Interviewer: The target is a putative intracellular protease/amidase, possibly one domain of it, with the sequence MSPRALFVLTSHGVLGDTGTPTGFHLGETVEPWRALRAAGVVVDFASPLGGRPPMIGSEPGHADFLAHADGGGKVRATIPVADAEPTDYAAVYFVGGHGAMWDFPDNAAIQHLTRSVHERGGVVAAICHGQAALVNTTLVDGTNLVAGKHLTAFSHEAEHTRGLTDVVPFPLQRTLEARGAVYSGAPDKAPHTVVDGRLITGQNPASAPGLALRLAAAITG

The starting minibinder is RKEELEKAFEKIFEKFMKSEGFKKLDEEEQVRLFWSAVEEQDKFSLEEIKFLVKLLKKRLKKM

Co-folded model of the target and the binder:
């Protein structure tokens, strides 16, 4: 049957005490959604709380995604991540946006989902701050999923440039490195995607097109 | 001053109205989509974004 991918979107809409809303990044959602559907992959959406997650990172053209029954229609009614059946999915993709820094890292259902997909030979992907889902995920043998893996994520430099190092709950890049990841990054806003076996990571929103292609290929190939 | 912001609003709003899907969204999604798009341009202070969103809400109510 058609392979399925689960996009996991943050439910967290408050960027610390800055007064600025946050949420999942729409651009990092639409590009991979479009590519996967073109490749015959069915895309479902989950979030920690289920229902309608907060969104950021939009462009005017994204309104068509939001109006689409298989895009925005599913995003308005996301599956609570605890209710998602990991064996239904060939891939899990953690979408960025700063909100993920709050509700991904310690979420037991996210850790279970990620471990299950990885242990069955499925694809694990993450972009930007979505890598917060990976910092505490361990494998069945107790090792960190990211230990020894080449990957990228929203860079510490980019966080510093935006004045957000004291706003986010933890230093994403440095935490991934402390967990044993081999991090690489391009200059701020430059596209960068890293593939290490069945782990596919993108640094930032500009990386979404490149990640989308690699994710689609990994699922269908 | 304000004229520059109103000019920027019209330019940004026109881009959203090109999308057939934008009109189908509820106000919450329209406002959130607009706020995010304006913020990504990195050209406006928080207070200026609030002003642009106020213009959006006013325009949407007339539609």
């Amino acid at each position: 049957m058609s392979p399925r991918a689960l996009f996991v979107l943050t439910s967290h809409g408050v960027l610390g005490d800055t007064g600025t809303p946050t949420g999942f990044h729409l651009g990092e959602t639409v590009e991979p959604w479009r590519a996967l559907r073109a490749a015959g992959v069915v895309v479902d959406f989950a979030s920690p709380l289920g229902g309608r997650p907060p969104m950021i990172g939009s462009e005017p053209g994204h309104a068509d995604f939001l109006a689409h029954a298989d895009g925005g229609g599913k995003v308005r009614a996301t599956i609570p991540v605890a209710d998602a059946e990991p064996t239904d999915y060939a891939a899990v993709y953690f979408v960025g946006g700063h909100g993920a820094m709050w509700d991904f890292p310690d979420n037991a259902a996210i850790q279970h989902l990620t471990r299950s997909v990885h242990e069955r030979g499925g694809v694990v992907a993450a972009i930007c701050h979505g890598q917060a889902a990976l910092v505490n995920t361990t494998l069945v043998d107790g090792t960190n999923l990211v230990a020894g893996k080449h990957l990228t994520a929203f860079s510490h430099e980019a966080e510093h440039t935006r004045g957000l190092t004291d706003v986010v709950p933890f230093p994403l890049q440095r935490t991934l490195e402390a967990r044993g990841a081999v991090y690489s990054g391009a200059p701020d806003k430059a596209p960068h995607t890293v593939v290490d076996g069945r782990l596919i990571t993108g640094q930032n929103p500009a990386s979404a097109p490149g990640l989308a292609l690699r994710l689609a290929a990994a699922i269908t190939g | 001053r304000k004229e520059e912001l109103e000019k920027a609003f019209e330019k940004i709003f026109e881009k959203f109205m090109k999308s057939e899907g934008f009109k189908k969204l509820d106000e919450e999604e329209q406002v959130r989509l607009f706020w995010s798009a304006v913020e990504e341009q990195d050209k406006f202070s928080l207070e200026e974004i609030k002003f642009l969103v106020k213009l959006l809400k006013k325009r949407l109510k007339k539609m």

Designer: All structures and binding outcomes here are model predictions, so experiments might show something different.

Interviewer: Does the Asp42Glu variant retain, exceed or fall short of the starting binder's predicted binding?

Designer: It exceeds it. Asp42, in a binder loop, has no steady contact, whereas Glu42 forms a salt bridge with the target's Lys189. The extra methylene probably brings the charge within reach. A few contacts elsewhere are lost, but this becomes the parent sequence, on which further substitutions are made.

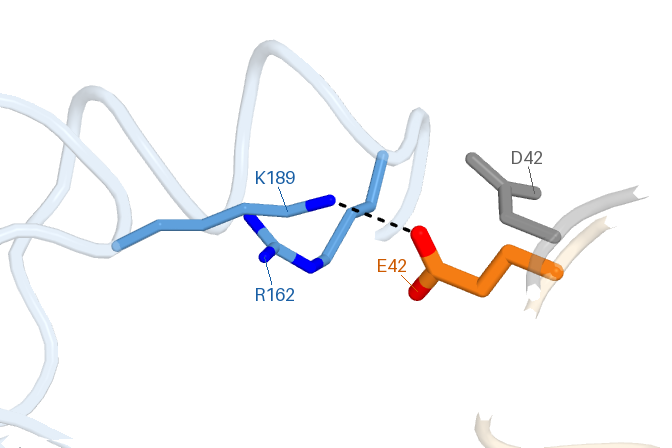
Asp42Glu near the target's Arg162 and Lys189, with the old side chain gray, the new one orange and target residues blue. Only one of the repeated predictions is pictured each time, with dashes for its possible hydrogen bonds; only those that persist from model to model count as bonds in the text.

Interviewer: Judge Phe16Tyr+Glu40Ala: does binding drop?

Designer: Yes, it is predicted to drop. In the binder's first helix, either ring at position 16 rests on the target's Pro60. In the second helix, Glu40 hydrogen-bonds to the target's His25 and lies against Gly57, and alanine does neither. That loss is a plausible cause, though the tyrosine may contribute.

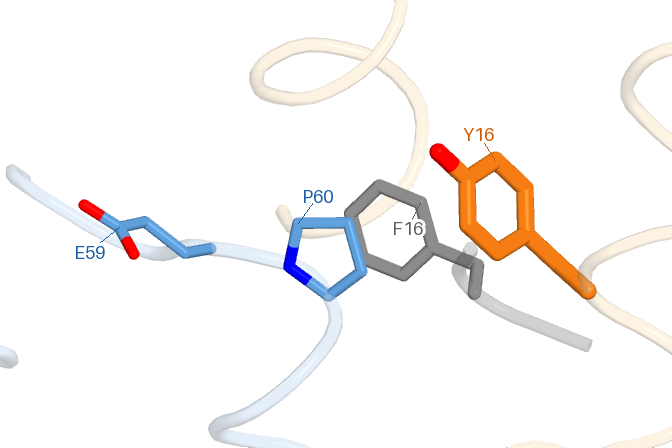
Phe16Tyr beside the target's Glu59 and Pro60.

Interviewer: Would Glu6Lys+Ile12Leu make the binder worse or better?

Designer: Better, in the prediction. Both sit in the first helix. Position 6 has no steady target contact either way, while Leu12 grazes the target's Pro60, which Ile12 does not. The binder's Leu33 also regains contact with the target's Met55. Neither substitution can be credited alone, and both carry forward.

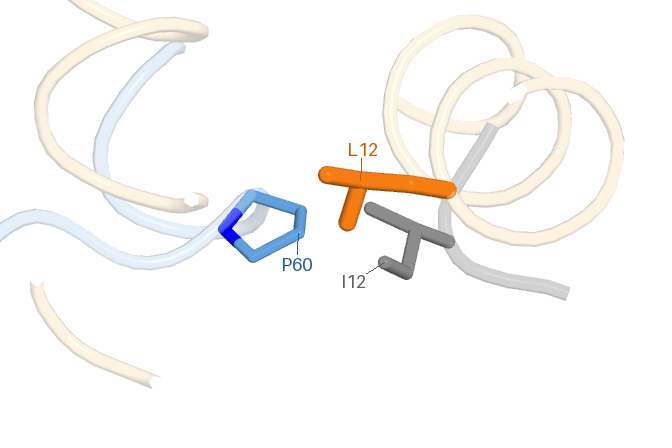
Ile12Leu with the target's Pro60.

Interviewer: How does Gln30Arg+Trp35Glu compare with the parent sequence?

Designer: It far exceeds it in predicted binding. Neither new residue, both in the second helix, holds a steady target contact, and Trp35's faint touch on the target's Pro21 disappears. Elsewhere, the binder's Leu12 and Glu40 settle against the target's Pro60 and His25, respectively. These small shifts hardly explain so large a gain. Both substitutions join the parent sequence.

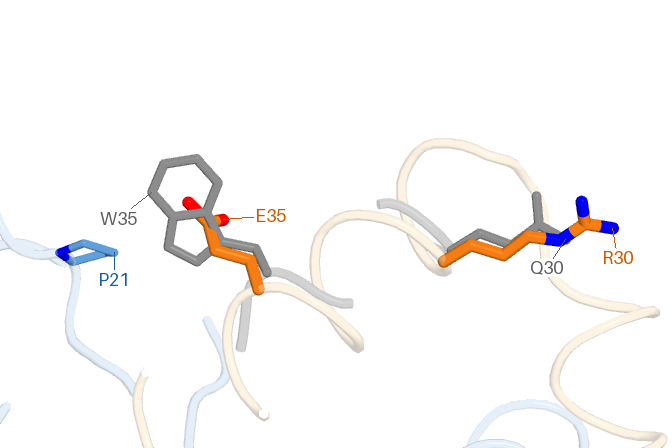
Trp35Glu and Gln30Arg, with the target's Pro21.

Interviewer: Does binding drop with Leu25Tyr+Arg32Glu?

Designer: Yes, the prediction drops sharply, with no reliable bound arrangement. Leu25, in the loop between the first two helices, normally nestles against the target's Ala63, Leu66 and Ala67. The binder's Arg32 lies along the target's Met55 and hydrogen-bonds to its backbone. Tyrosine may be too bulky, and glutamate cannot donate that bond, so either could be responsible.

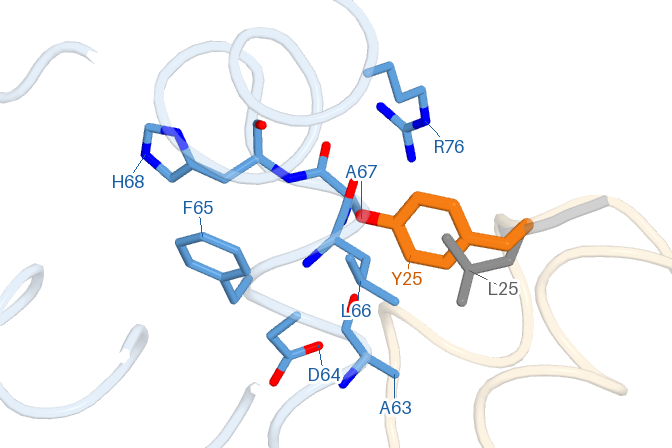
Leu25Tyr laid onto the parent's pose, near the target's Ala63, Leu66 and Ala67.

Interviewer: Would Ala37Val be worse or better?

Designer: Worse, as modelled. Ala37, in the second helix, makes a backbone hydrogen bond to the target's Ser58. Valine instead presses against Ser58, Glu59 and Pro60, while the binder's Leu12, Phe16 and Arg32 each lose an interaction. I infer that a branched side chain wedges apart surfaces that fit closely around alanine.

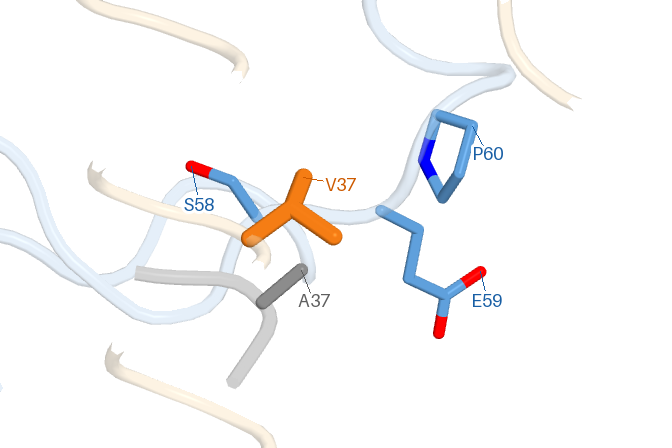
Ala37Val against the target's Ser58, Glu59 and Pro60.

Interviewer: Does Ala37Ile+Glu42Asp retain, exceed or fall short of the parent's binding?

Designer: It is predicted to fall far short. Isoleucine, like valine, trades the backbone bond for contact with the target's Ser58 through Pro60. Meanwhile Asp42 loses the salt bridges that Glu42 makes in the parent, by now to both the target's Arg162 and Lys189. Crowding and shorter reach probably add up.

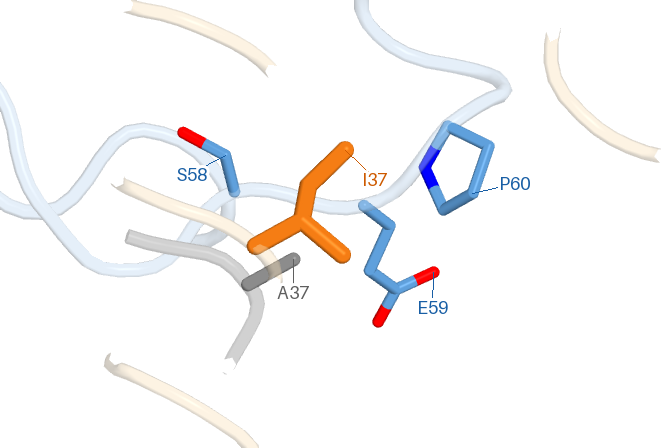
Ala37Ile beside the target's Ser58, Glu59 and Pro60.

Interviewer: Judge Arg32Met+Ser36Gly: does binding drop?

Designer: Yes, computed binding drops. Met32 still lies on the target's Met55 but cannot hydrogen-bond to its backbone. The binder's Ser36 touches the target's Ile56 and hydrogen-bonds to Ser58, whereas glycine only brushes Gly57 and Ser58. This target loop seems to favor polar partners, although glycine could also loosen the binder's helix.

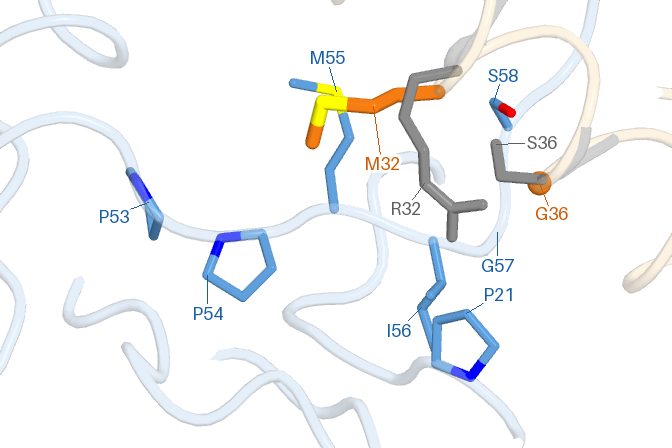
Arg32Met and Ser36Gly along the target's Met55, Ile56, Gly57 and Ser58.

Interviewer: Hypothetically, is Leu25Pro+Leu33Gln worse or better?

Designer: Far worse in the model, which cannot place the binder with confidence. Leu33, in the second helix, normally contacts the target's Met55, Ser58, Ala63 and Leu66, sharing the last two with Leu25. Glutamine brings a polar group to a largely hydrophobic patch, and proline constrains the binder's loop. Their effects cannot be separated.

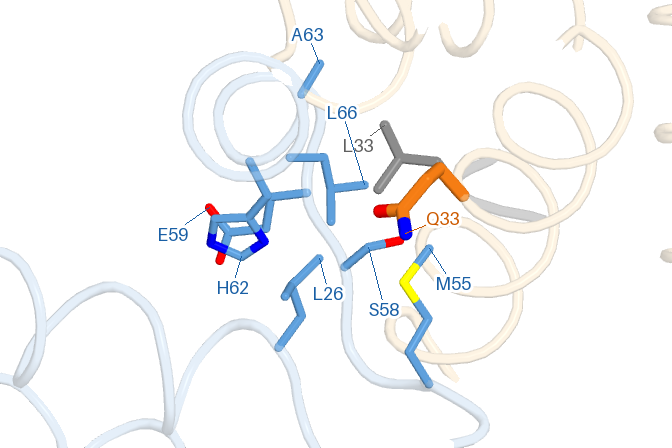
Leu33Gln laid onto the parent's pose, among the target's Met55, Ser58, Ala63 and Leu66.

Interviewer: Where does Phe44Tyr stand against the parent's binding?

Designer: It roughly retains it, by prediction. Neither ring at this binder loop position has a steady target contact, which probably explains why the hydroxyl matters little. The binder's Leu12 slips off the target's Pro60 without evident cost. The parent sequence keeps Phe44.

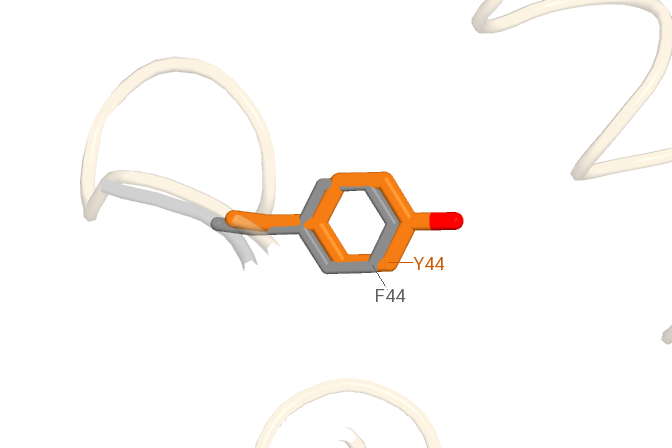
Phe44Tyr, with no target residue close enough to be drawn.

Interviewer: Does binding drop with Glu29Asp+Glu40Arg?

Designer: Yes, steeply, according to the model. Asp29, in the second helix, keeps the salt bridges to the target's Arg52 and Arg76 but no longer lies against Arg52. Arg40 gains a salt bridge to the target's Glu59 and a bond to Gly57's backbone, yet gives up His25. The binder's Glu42 also loses the target's Arg162. The new charge pairs apparently do not repay the losses.

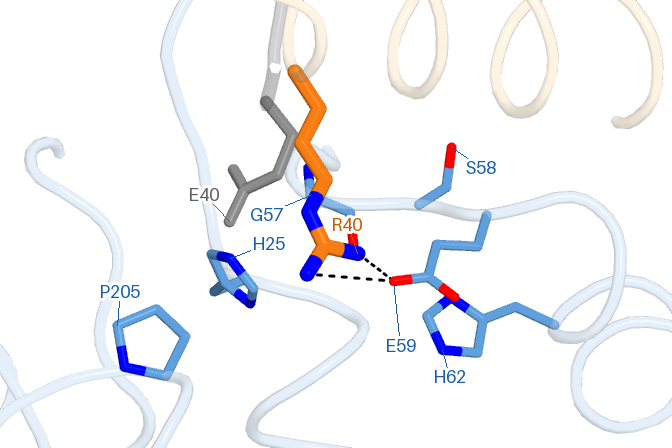
Glu40Arg near the target's His25, Gly57 and Glu59.

Interviewer: Would Glu39Lys+Glu42Gln make the binder worse or better?

Designer: Much worse, in predicted binding. The binder's position 39 only skims the target's Pro21 with either residue. Gln42 has glutamate's length without its charge, and both salt bridges, to the target's Arg162 and Lys189, vanish. That suggests charge matters alongside reach, though Lys39 may share the blame.

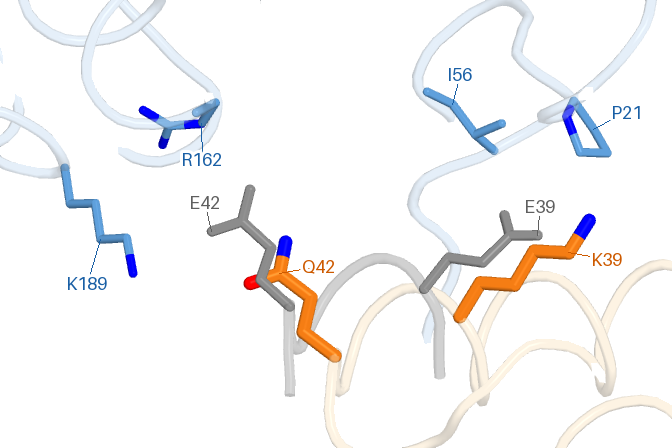
Glu42Gln and Glu39Lys, with the target's Pro21, Ile56, Arg162 and Lys189.

Interviewer: Does Ser19Thr retain, exceed or fall short of the parent's binding?

Designer: It is predicted to exceed it. Ser19, just past the first helix, hydrogen-bonds to the target's Asp64. Threonine gives up that bond and rests on the target's Pro60, while the backbone of the binder's Glu20 bonds to Asp64 instead. The added methyl seems to improve packing without leaving the aspartate unpaired. Thr19 enters the parent sequence.

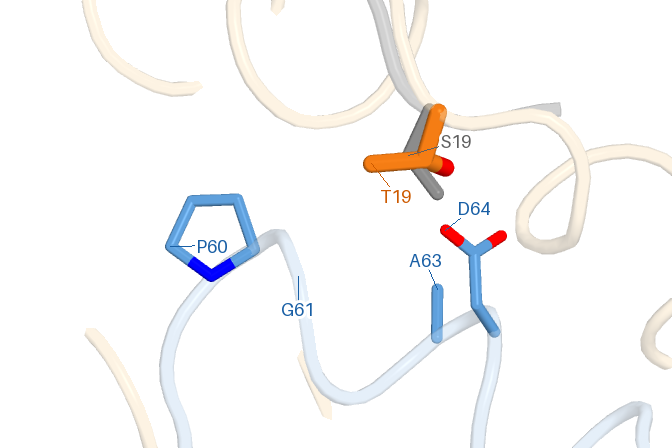
Ser19Thr near the target's Pro60 and Asp64.

Interviewer: Judge Leu25Trp+Glu29Ser: does binding drop?

Designer: Yes, a large drop is predicted, and no dependable complex emerges. Tryptophan is much bulkier than the leucine that fits against the target's Ala63, Leu66 and Ala67. Serine lacks the charge for Glu29's salt bridge to the target's Arg76. Either could unseat the binder.

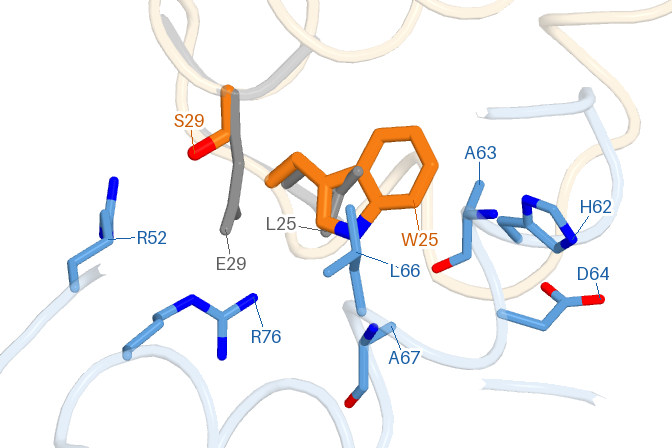
Leu25Trp and Glu29Ser laid onto the parent's pose, near the target's Ala63, Leu66, Ala67 and Arg76.

Interviewer: Would Leu12Ala be worse or better?

Designer: Worse, as computed. Leu12 reaches the target's Pro60 and alanine does not. Since that contact also disappears with Phe44Tyr at no evident cost, it may not be the whole reason. Leucine might also support the binder's own fold.

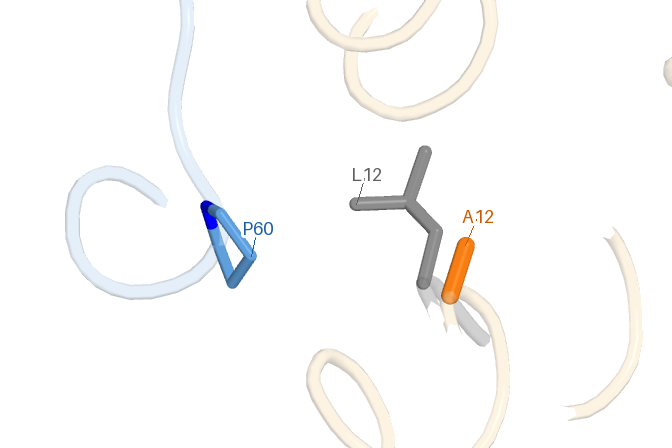
Leu12Ala with the target's Pro60.

Interviewer: How does Phe16Leu+Glu40Lys measure up to the parent sequence?

Designer: Its predicted binding falls far short. Phe16 covers the target's Glu59 and Pro60, while leucine scarcely reaches Pro60. Lys40 pairs with the target's Glu59 and abandons His25, much as arginine does. The binder shifts, and its Leu12, Lys15 and Thr19 all leave Pro60, so the two substitutions appear to disturb a whole cluster.

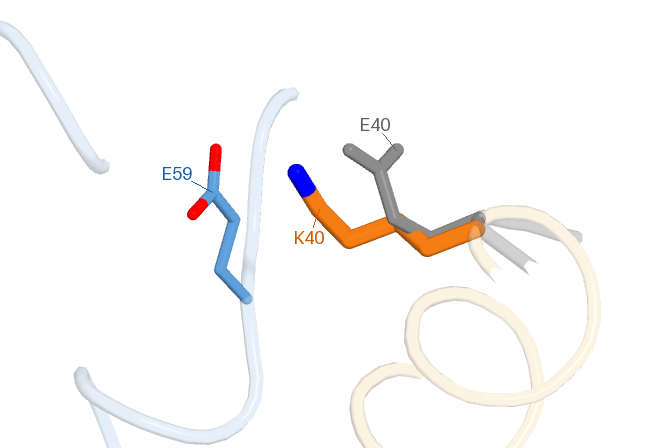
Glu40Lys beside the target's Glu59, with the old binder laid onto the new pose.

Interviewer: Does binding drop with Phe16Val+Glu42Gly?

Designer: Yes, heavily, in the prediction. Val16 loses touch with the target, and Gly42 cannot bridge to the target's Arg162 or Lys189. Again the binder moves and the same three residues come off Pro60. Both variants with a smaller residue at 16 show this, hinting that the ring steadies the cluster, though neither isolates it.

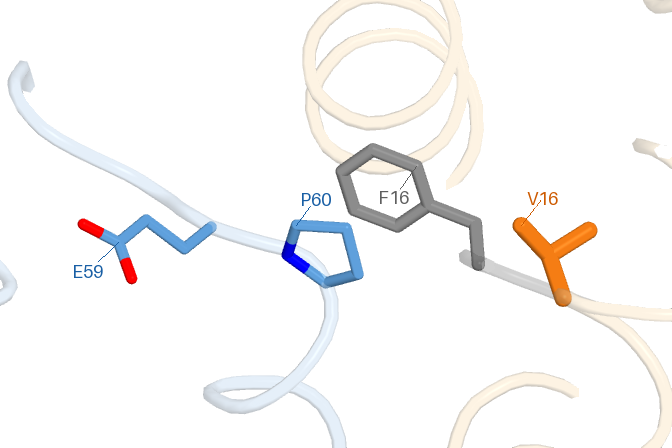
Phe16Val with the target's Glu59 and Pro60.

Interviewer: Would Lys24Asp+Leu25Phe make the binder worse or better?

Designer: Far worse, as modelled, with no trustworthy binding position. Lys24, in the binder's loop, lies against the target's Ala67, which the shorter aspartate may miss. Phenylalanine is hydrophobic like Leu25, but its rigid ring may not fit the same patch. Every replacement of Leu25 ends this way, though always with a second substitution present.

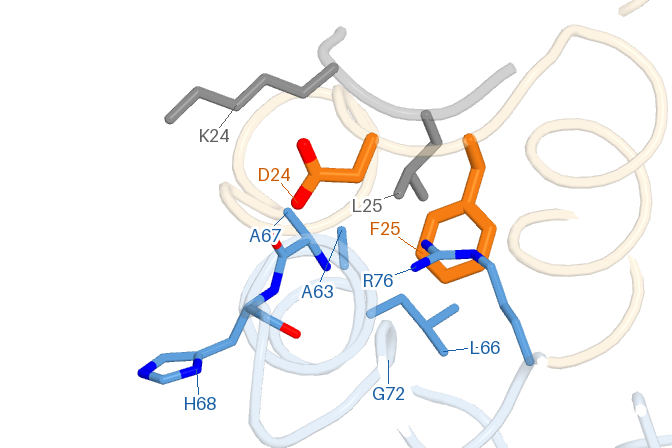
Leu25Phe and Lys24Asp laid onto the parent's pose, near the target's Ala63, Leu66 and Ala67.

Interviewer: Which design comes out best overall?

Designer: The one carrying Glu6Lys+Ile12Leu+Ser19Thr+Gln30Arg+Trp35Glu+Asp42Glu. It is predicted to bind far better than the starting binder, with a confidently modelled interface. Its sequence is RKEELKKAFEKLFEKFMKTEGFKKLDEEERVRLFESAVEEQEKFSLEEIKFLVKLLKKRLKKM

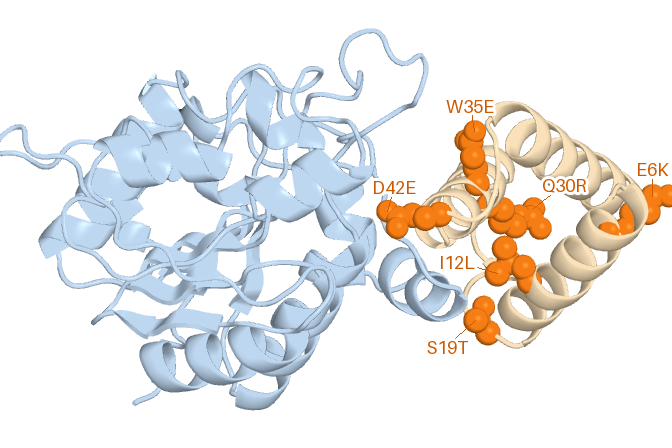
The final complex, with the target pale blue, the binder pale orange and side chains that differ from the start as orange spheres.

Interviewer: What does this target want from a binder?

Designer: The predictions favor hydrophobic packing at two sites. The binder's Leu25 and Leu33 cover the target's patch around Ala63 and Leu66, while Leu12, Lys15, Phe16 and Thr19 gather around the target's Pro60. Nearby, the binder's backbone at 20 and 21 bonds to the target's Asp64.

Along the target's loop from Met55 to Ser58, they favor hydrogen bonds from the binder's Arg32 and Ser36, and a small alanine at 37. They also favor three binder glutamates: Glu29 for the target's Arg76, Glu40 for His25, and Glu42 for Arg162 and Lys189.

The clearest things to avoid are branching at binder position 37, a short side chain at 12 and aspartate at 42. Paired substitutions also argue, less directly, against rings at 25, a polar residue at 33, smaller residues at 16, positive charge at 40 and loss of charge at 42.